Engineer: The target is an HTH tetR-type domain-containing protein: MPVSSDTRTRMIEATVEALRCRGVAGMSFTEVLRDSGAARGAIYHHFPGGKAQLVAEAATRYGHDVCAHLAELPAESPQHTVEAFLAAVRSVVQESACGGGCAVAAVTVGTDADDDTLRQVAATAFASWADQLAERLTTSGLPPGDAADLATTLITLLQGAHVLCRAAGTIEPFDQVARTAIELVRSRCHD

The starting design is a 64-residue minibinder: MARKIKLTPFQIRVARKYARRQYGLKMTPAEVRRAARKLRYLKIPRGSPFFLLAIAELVHAARQ

Structure prediction before any mutation:
Amino acid sequence: MPVSSDTRTRMIEATVEALRCRGVAGMSFTEVLRDSGAARGAIYHHFPGGKAQLVAEAATRYGHDVCAHLAELPAESPQHTVEAFLAAVRSVVQESACGGGCAVAAVTVGTDADDDTLRQVAATAFASWADQLAERLTTSGLPPGDAADLATTLITLLQGAHVLCRAAGTIEPFDQVARTAIELVRSRCHD
Amino acid sequence: MARKIKLTPFQIRVARKYARRQYGLKMTPAEVRRAARKLRYLKIPRGSPFFLLAIAELVHAARQ
């Protein structure tokens, strides 16, 4: 019986939420065990590499969740794809205004620069998001080079919006950026 | 629709937290489950923050 859900999965989900809200330094096994309902022995069984392994797997899972979301974007036109992207991410950026955030960004800024494993997990996740968004934009009608450039631009703006909205306590910085992003794609499609 | 959704207690707590923090909404677990069933067409994992946020958004929109 799967379950009442698989203990390993519950621990990863609790860790994603802890990373989003409190970062790497604020994540603790005590909290993860409590939130997942897991016994202490489950850590050694599932994550013999300890906190670093759990953080890496949670960031990887969050990265895949974002990609799955991006894969569903419509591709009828570049403008519609950008509008759908901005609409789809607005609620997660609003969570940053309320004290949440991006788990991959938390791993990026919350780890030592020479932690090659976590740095690589974060780099892979960001690259995969840009690649998926570029694929949707190419399908929507942009030349591949333009799609790659715009995809990276949109991911960059999204991460900046997380930071600015968290600092401001309001969604308004994201709404300002979204309006500009829509104008940018519109001008590229007209000419 | 043949697919059924079963949320864990943690997933329900997180969805309720998102609704409270973003919209000031107090949701019951039953309301969370009803909203999740309406969103079963989404191909996003049910423990994902994106699915749990969609639950909060759906209930907020329905209350407007």

What is the site like?

Analyst: It is mostly helical. Charged target residues, including Glu13, Glu17, Arg20, Asp35, Arg61, Asp65 and Glu95, lie alongside the less polar Tyr62, Val66 and Val92. All structures and binding outcomes here are computed predictions, not laboratory measurements.

Engineer: Are the binder substitutions p.Arg21His and p.Pro49Val tolerated together without loss of predicted affinity?

Analyst: No, predicted affinity is lost. The first helix gives up a long, positive side chain and the third a rigid proline. Neither the start nor this variant docks convincingly, so contacts cannot explain the drop.

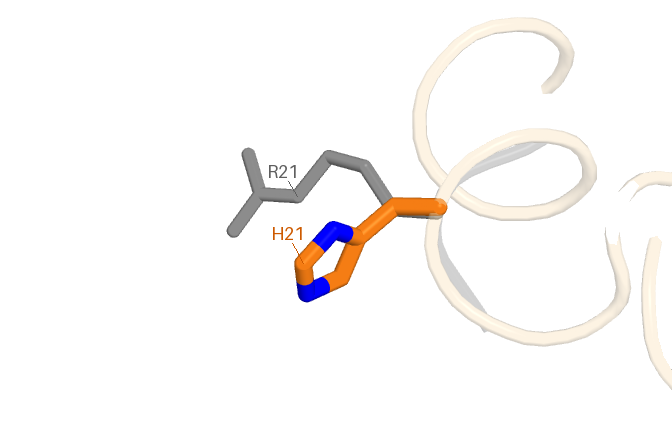
Binder substitution p.Arg21His, with the old side chain gray and the new orange; target residues, blue in close-ups, are too distant to appear. Only one of the repeated predictions is pictured each time, with dashes for its possible hydrogen bonds; the discussion ignores those that don't recur across predictions.

Engineer: I'm curious whether p.Lys4Pro with p.Pro49Val leaves the target bound more firmly in the model.

Analyst: No, less firmly, by prediction. Proline removes a charge and restricts a loop near the binder's beginning, but with no reliable placement, neither substitution can be singled out.

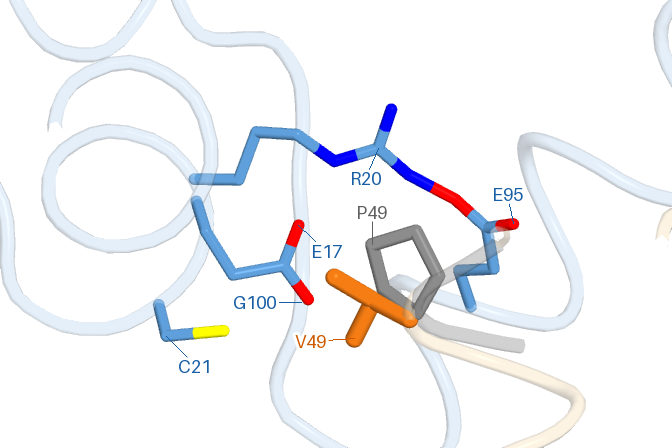
Binder p.Pro49Val with target Glu17, Arg20, Cys21 and Glu95.

Engineer: What verdict would you give p.Arg46Glu?

Analyst: Unfavourable; predicted binding goes down from the start. A binder loop switches from positive to negative at this position, though what it faces is uncertain in both designs.

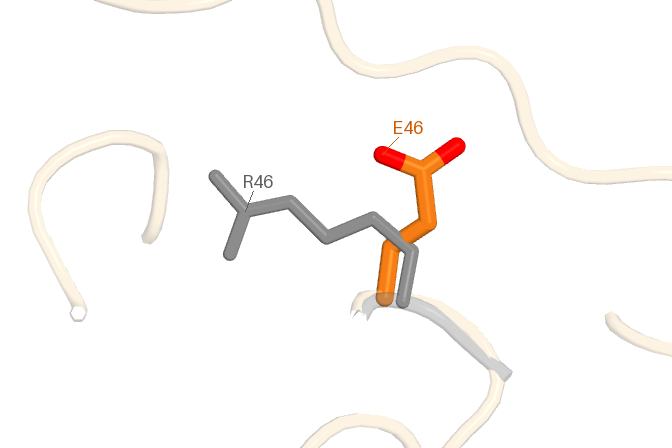
Binder p.Arg46Glu, with no target residue near enough to draw.

Engineer: Is p.Arg13Asn with p.Gly47Ile tolerated?

Analyst: No, computed affinity falls. The binder's first helix loses a charge, and a flexible loop glycine becomes bulky and branched. Either might matter, but the docking remains unresolved.

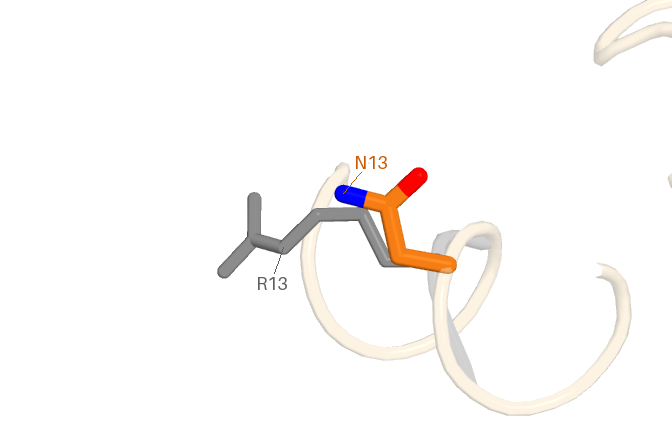
Binder p.Arg13Asn, with no target residue within drawing range.

Engineer: Does p.Lys17Leu with p.Phe50Gly give a firmer predicted hold?

Analyst: No, the modelled hold is weaker. Leucine replaces a charge in the first helix, while glycine strips an aromatic ring from the third and may loosen it. No dependable contacts test that idea.

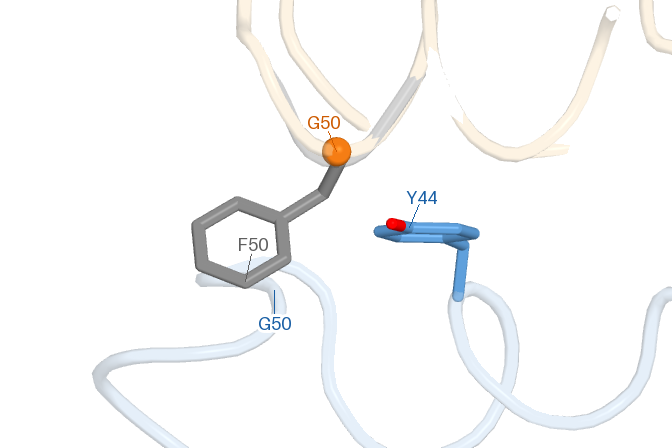
Binder p.Phe50Gly with target Tyr44 and Gly50.

Engineer: How would you judge p.Gln22Leu with p.Phe50Gln?

Analyst: Unfavourable; expected binding declines. A polar side chain in the first helix turns hydrophobic, and the reverse happens in the third. The binder still has no settled position.

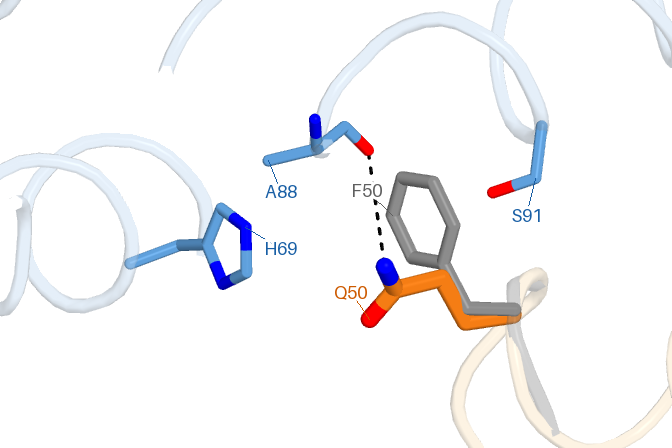
Binder p.Phe50Gln with target His69, Ala88 and Ser91.

Engineer: Can the binder take p.Arg13Gln with p.Leu53Thr at no predicted cost?

Analyst: No, predicted affinity drops. The first helix loses a charge and the third some hydrophobic bulk, with no trustworthy interface to interpret. The start remains the best design so far.

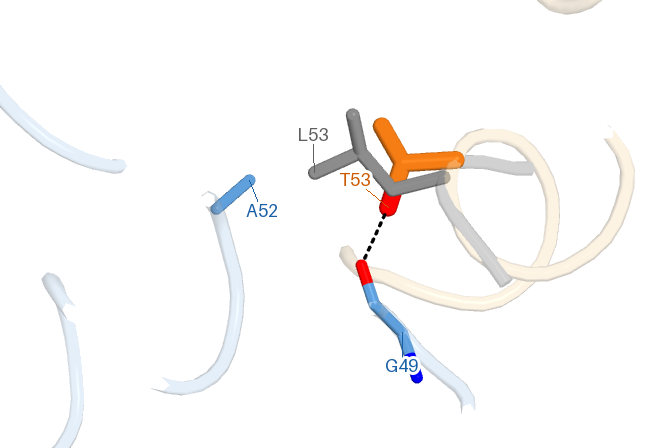
Binder p.Leu53Thr with target Gly49 and Ala52.

Engineer: Is the target expected to be held more firmly with p.Arg21Asn and p.Met27Ala?

Analyst: Yes, far more firmly in the prediction, and the binder now docks with confidence. Its Asn21, in the first helix, hydrogen-bonds to target Glu95, rests against Glu95 and Cys98, and bonds through its backbone to Gln94. Binder Ala27, in a loop, makes no lasting contact. A compact amide may fit better than arginine, but the alanine could help indirectly. Both carry forward.

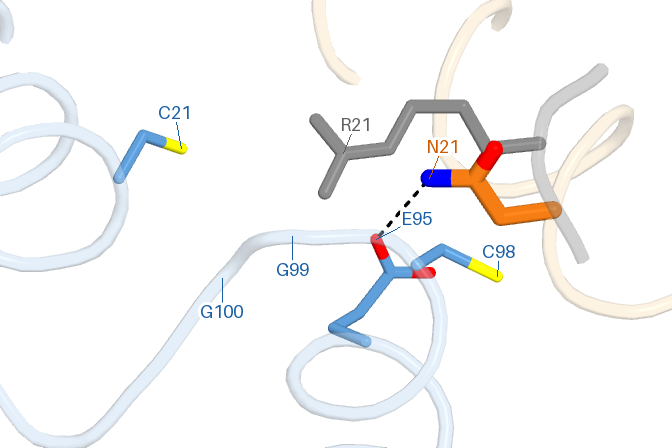
Binder p.Arg21Asn with target Cys21, Glu95 and Cys98.

Engineer: What is your verdict on p.Pro45Glu with p.Phe50Thr?

Analyst: Unfavourable; predicted binding falls far below the best design so far. Binder Pro45, in a loop, only grazes target Arg61 and Asp65, whereas binder Phe50 nestles against target Asp65, Val66, His69 and Val92. The variant loses its defined placement, plausibly because threonine cannot cover that patch, though the glutamate may contribute.

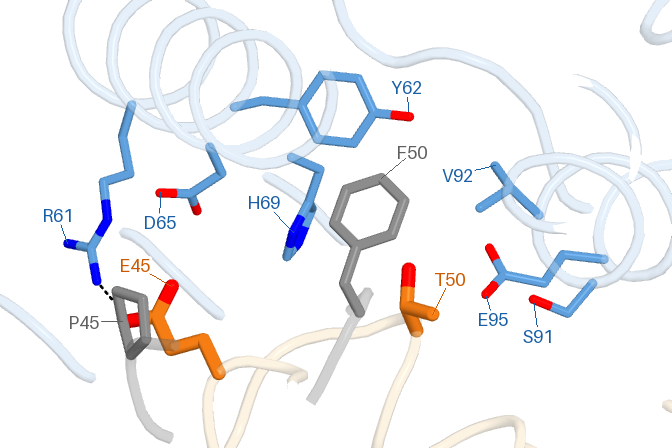
Binder p.Pro45Glu and p.Phe50Thr with target Arg61, Asp65, His69 and Val92.

Engineer: Are p.Gln11Arg and p.Tyr18Arg tolerated?

Analyst: No, much of the computed affinity is lost, and the docking becomes uncertain. In the binder's first helix, Gln11 hydrogen-bonds to target Glu13, while Tyr18 bonds to target Glu17 and Arg20 and leans on Glu95. Arginines might seem suited to these glutamates, but they change the bonding geometry, and one could repel target Arg20.

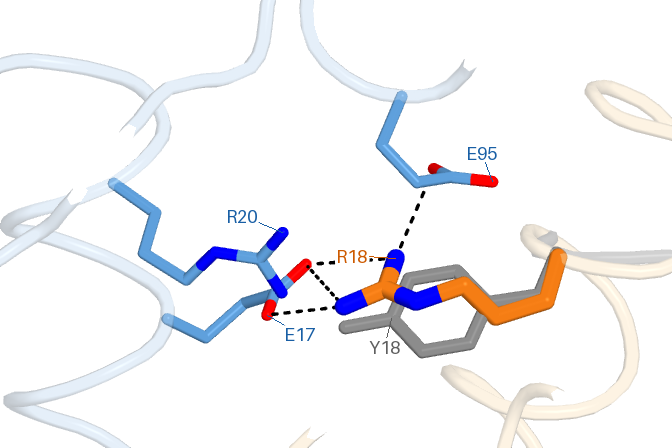
Binder p.Tyr18Arg with target Glu17, Arg20 and Glu95.

Engineer: I wonder whether p.Gln11Lys with p.Arg13Lys tightens the modelled grip.

Analyst: No, it is predicted to be far looser. Binder Gln11 bonds to target Glu13, and binder Arg13 forms a salt bridge with target Asp35; with two lysines, no reliable arrangement emerges. Positive charge alone seems insufficient here, although the two effects cannot be separated.

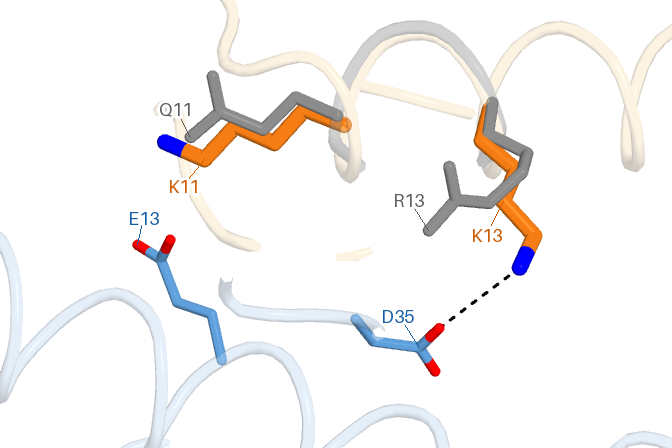
Binder p.Gln11Lys and p.Arg13Lys with target Glu13 and Asp35.

Engineer: How do you rate p.Pro49Met?

Analyst: Favourable; predicted binding goes up. In the binder's third helix, proline lies against target Arg20 and Tyr62. Methionine keeps Arg20 and exchanges Tyr62 for Val92 and Glu95. Its flexible hydrophobic chain may fit this surface better, or removing proline may ease the backbone. It joins the best design so far.

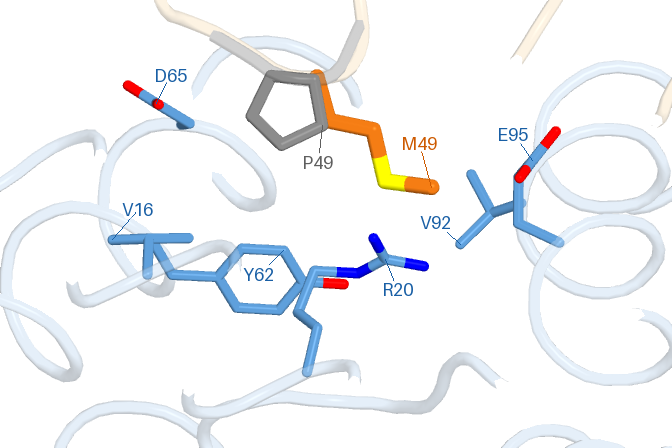
Binder p.Pro49Met with target Arg20, Tyr62, Val92 and Glu95.

Engineer: Is p.Tyr18Met tolerated?

Analyst: No, modelled affinity falls steeply, leaving no clear docking. Methionine is hydrophobic but lacks the ring and hydroxyl with which tyrosine meets target Glu95, Glu17 and Arg20. This substitution stands alone, so the tyrosine itself matters, probably for both shape and hydrogen bonding.

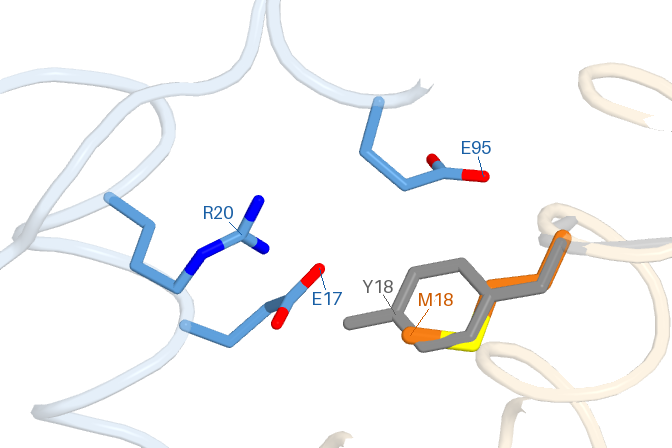
Binder p.Tyr18Met with target Glu17, Arg20 and Glu95.

Engineer: Do p.Leu42Ser and p.Arg46Glu leave the target more firmly bound in the model?

Analyst: Yes, more firmly, as predicted. Binder loop position 42 has no persistent contact before or after. Binder Arg46 has none either, but Glu46 hydrogen-bonds through its backbone to target Arg61, and binder Ser48 now settles against target Asp65. The loop may sit better, perhaps helped by a negative charge near Arg61. Yet p.Arg46Glu alone lowers the start's predicted binding, so the gain may depend on the serine or on the substitutions already kept. Both carry forward.

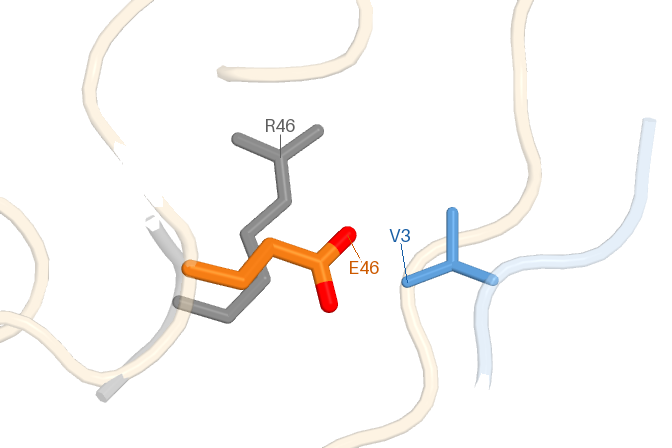
Binder p.Arg46Glu with target Val3.

Engineer: What verdict does p.Gln22Asn with p.Met49Val get?

Analyst: Neutral; predicted binding is about flat. Like glutamine, binder Asn22 hydrogen-bonds to the target's Ser91 backbone and Glu95 and touches Ser91 and Gln94. Binder Val49 keeps target Arg20 but trades Val92 and Glu95 for Tyr62, while binder Tyr18 gains packing against target Glu17. Methionine's particular contacts thus seem dispensable, at least in this pairing. Neither substitution is kept.

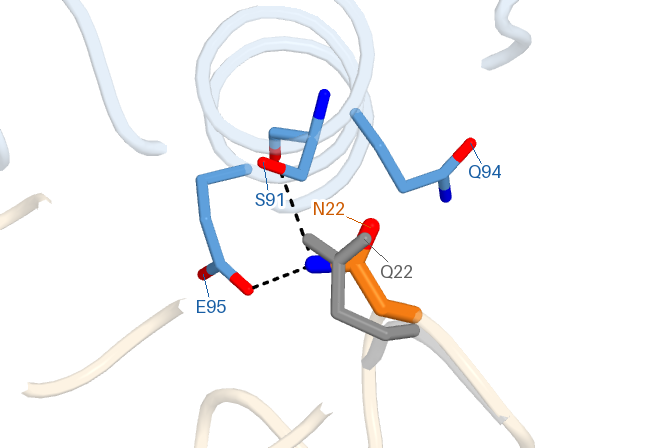
Binder p.Gln22Asn with target Ser91, Gln94 and Glu95.

Engineer: Is p.Pro45Tyr with p.Phe50Ser tolerated?

Analyst: No, predicted affinity drops sharply, and the placement becomes unreliable. Binder Pro45 merely brushes target Arg61 and Asp65, so the likelier cause is small, polar serine replacing the ring against target Val66, His69 and Val92. A bulky tyrosine could also disturb the loop.

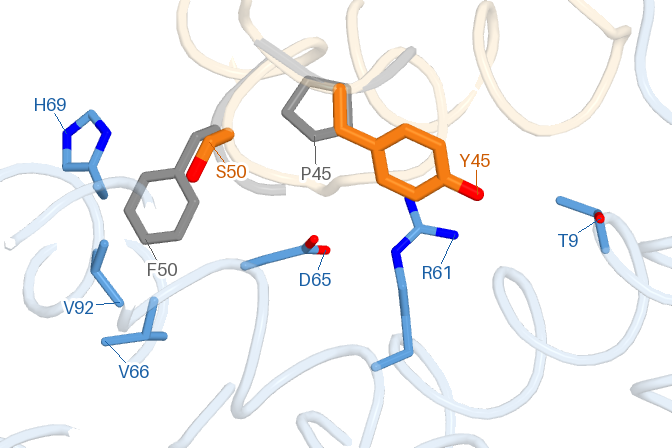
Binder p.Pro45Tyr and p.Phe50Ser with target Arg61, Asp65, Val66, His69 and Val92.

Engineer: Which design is best overall?

Analyst: The one combining p.Arg21Asn, p.Met27Ala, p.Leu42Ser, p.Arg46Glu and p.Pro49Met. It has a confidently modelled interface and far better predicted binding than the start.

Its sequence is: MARKIKLTPFQIRVARKYARNQYGLKATPAEVRRAARKLRYSKIPEGSMFFLLAIAELVHAARQ

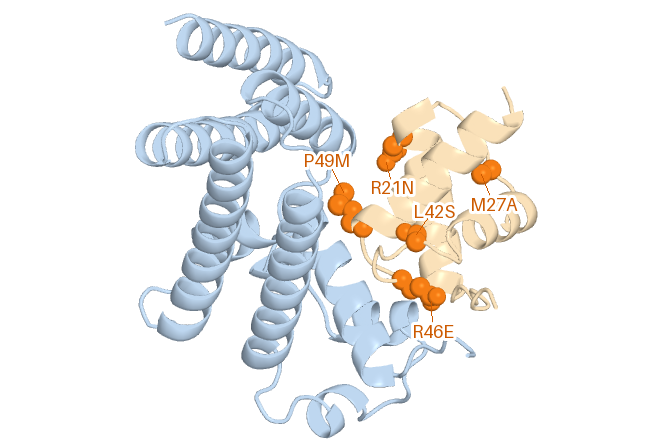
The whole final complex, with the target pale blue, the binder pale orange and side chains that differ from the start as orange spheres.

Engineer: What does this target want from a binder?

Analyst: The predictions favour a largely polar first helix and a hydrophobic third. In the first, binder Gln11 offers an amide to target Glu13, binder Arg13 and Lys17 pair with target Asp35 and Glu17, and binder Tyr18 links target Glu17 and Arg20. Binder Phe10 adds packing, and amides at binder positions 21 and 22 suit the target's Ser91 to Cys98 stretch.

In the third, they favour methionine at binder position 49, or valine alongside Asn22, with aromatic Phe50 and aliphatic Leu53 covering the patch around target Val92. The preceding binder loop fares best lying against target Arg61 and Asp65.

They argue against replacing binder Tyr18, or installing new basic residues at binder positions 11, 13 and 18 simply because the target is acidic there. They also disfavour small or polar replacements for binder Phe50, although each of those comes with a second substitution.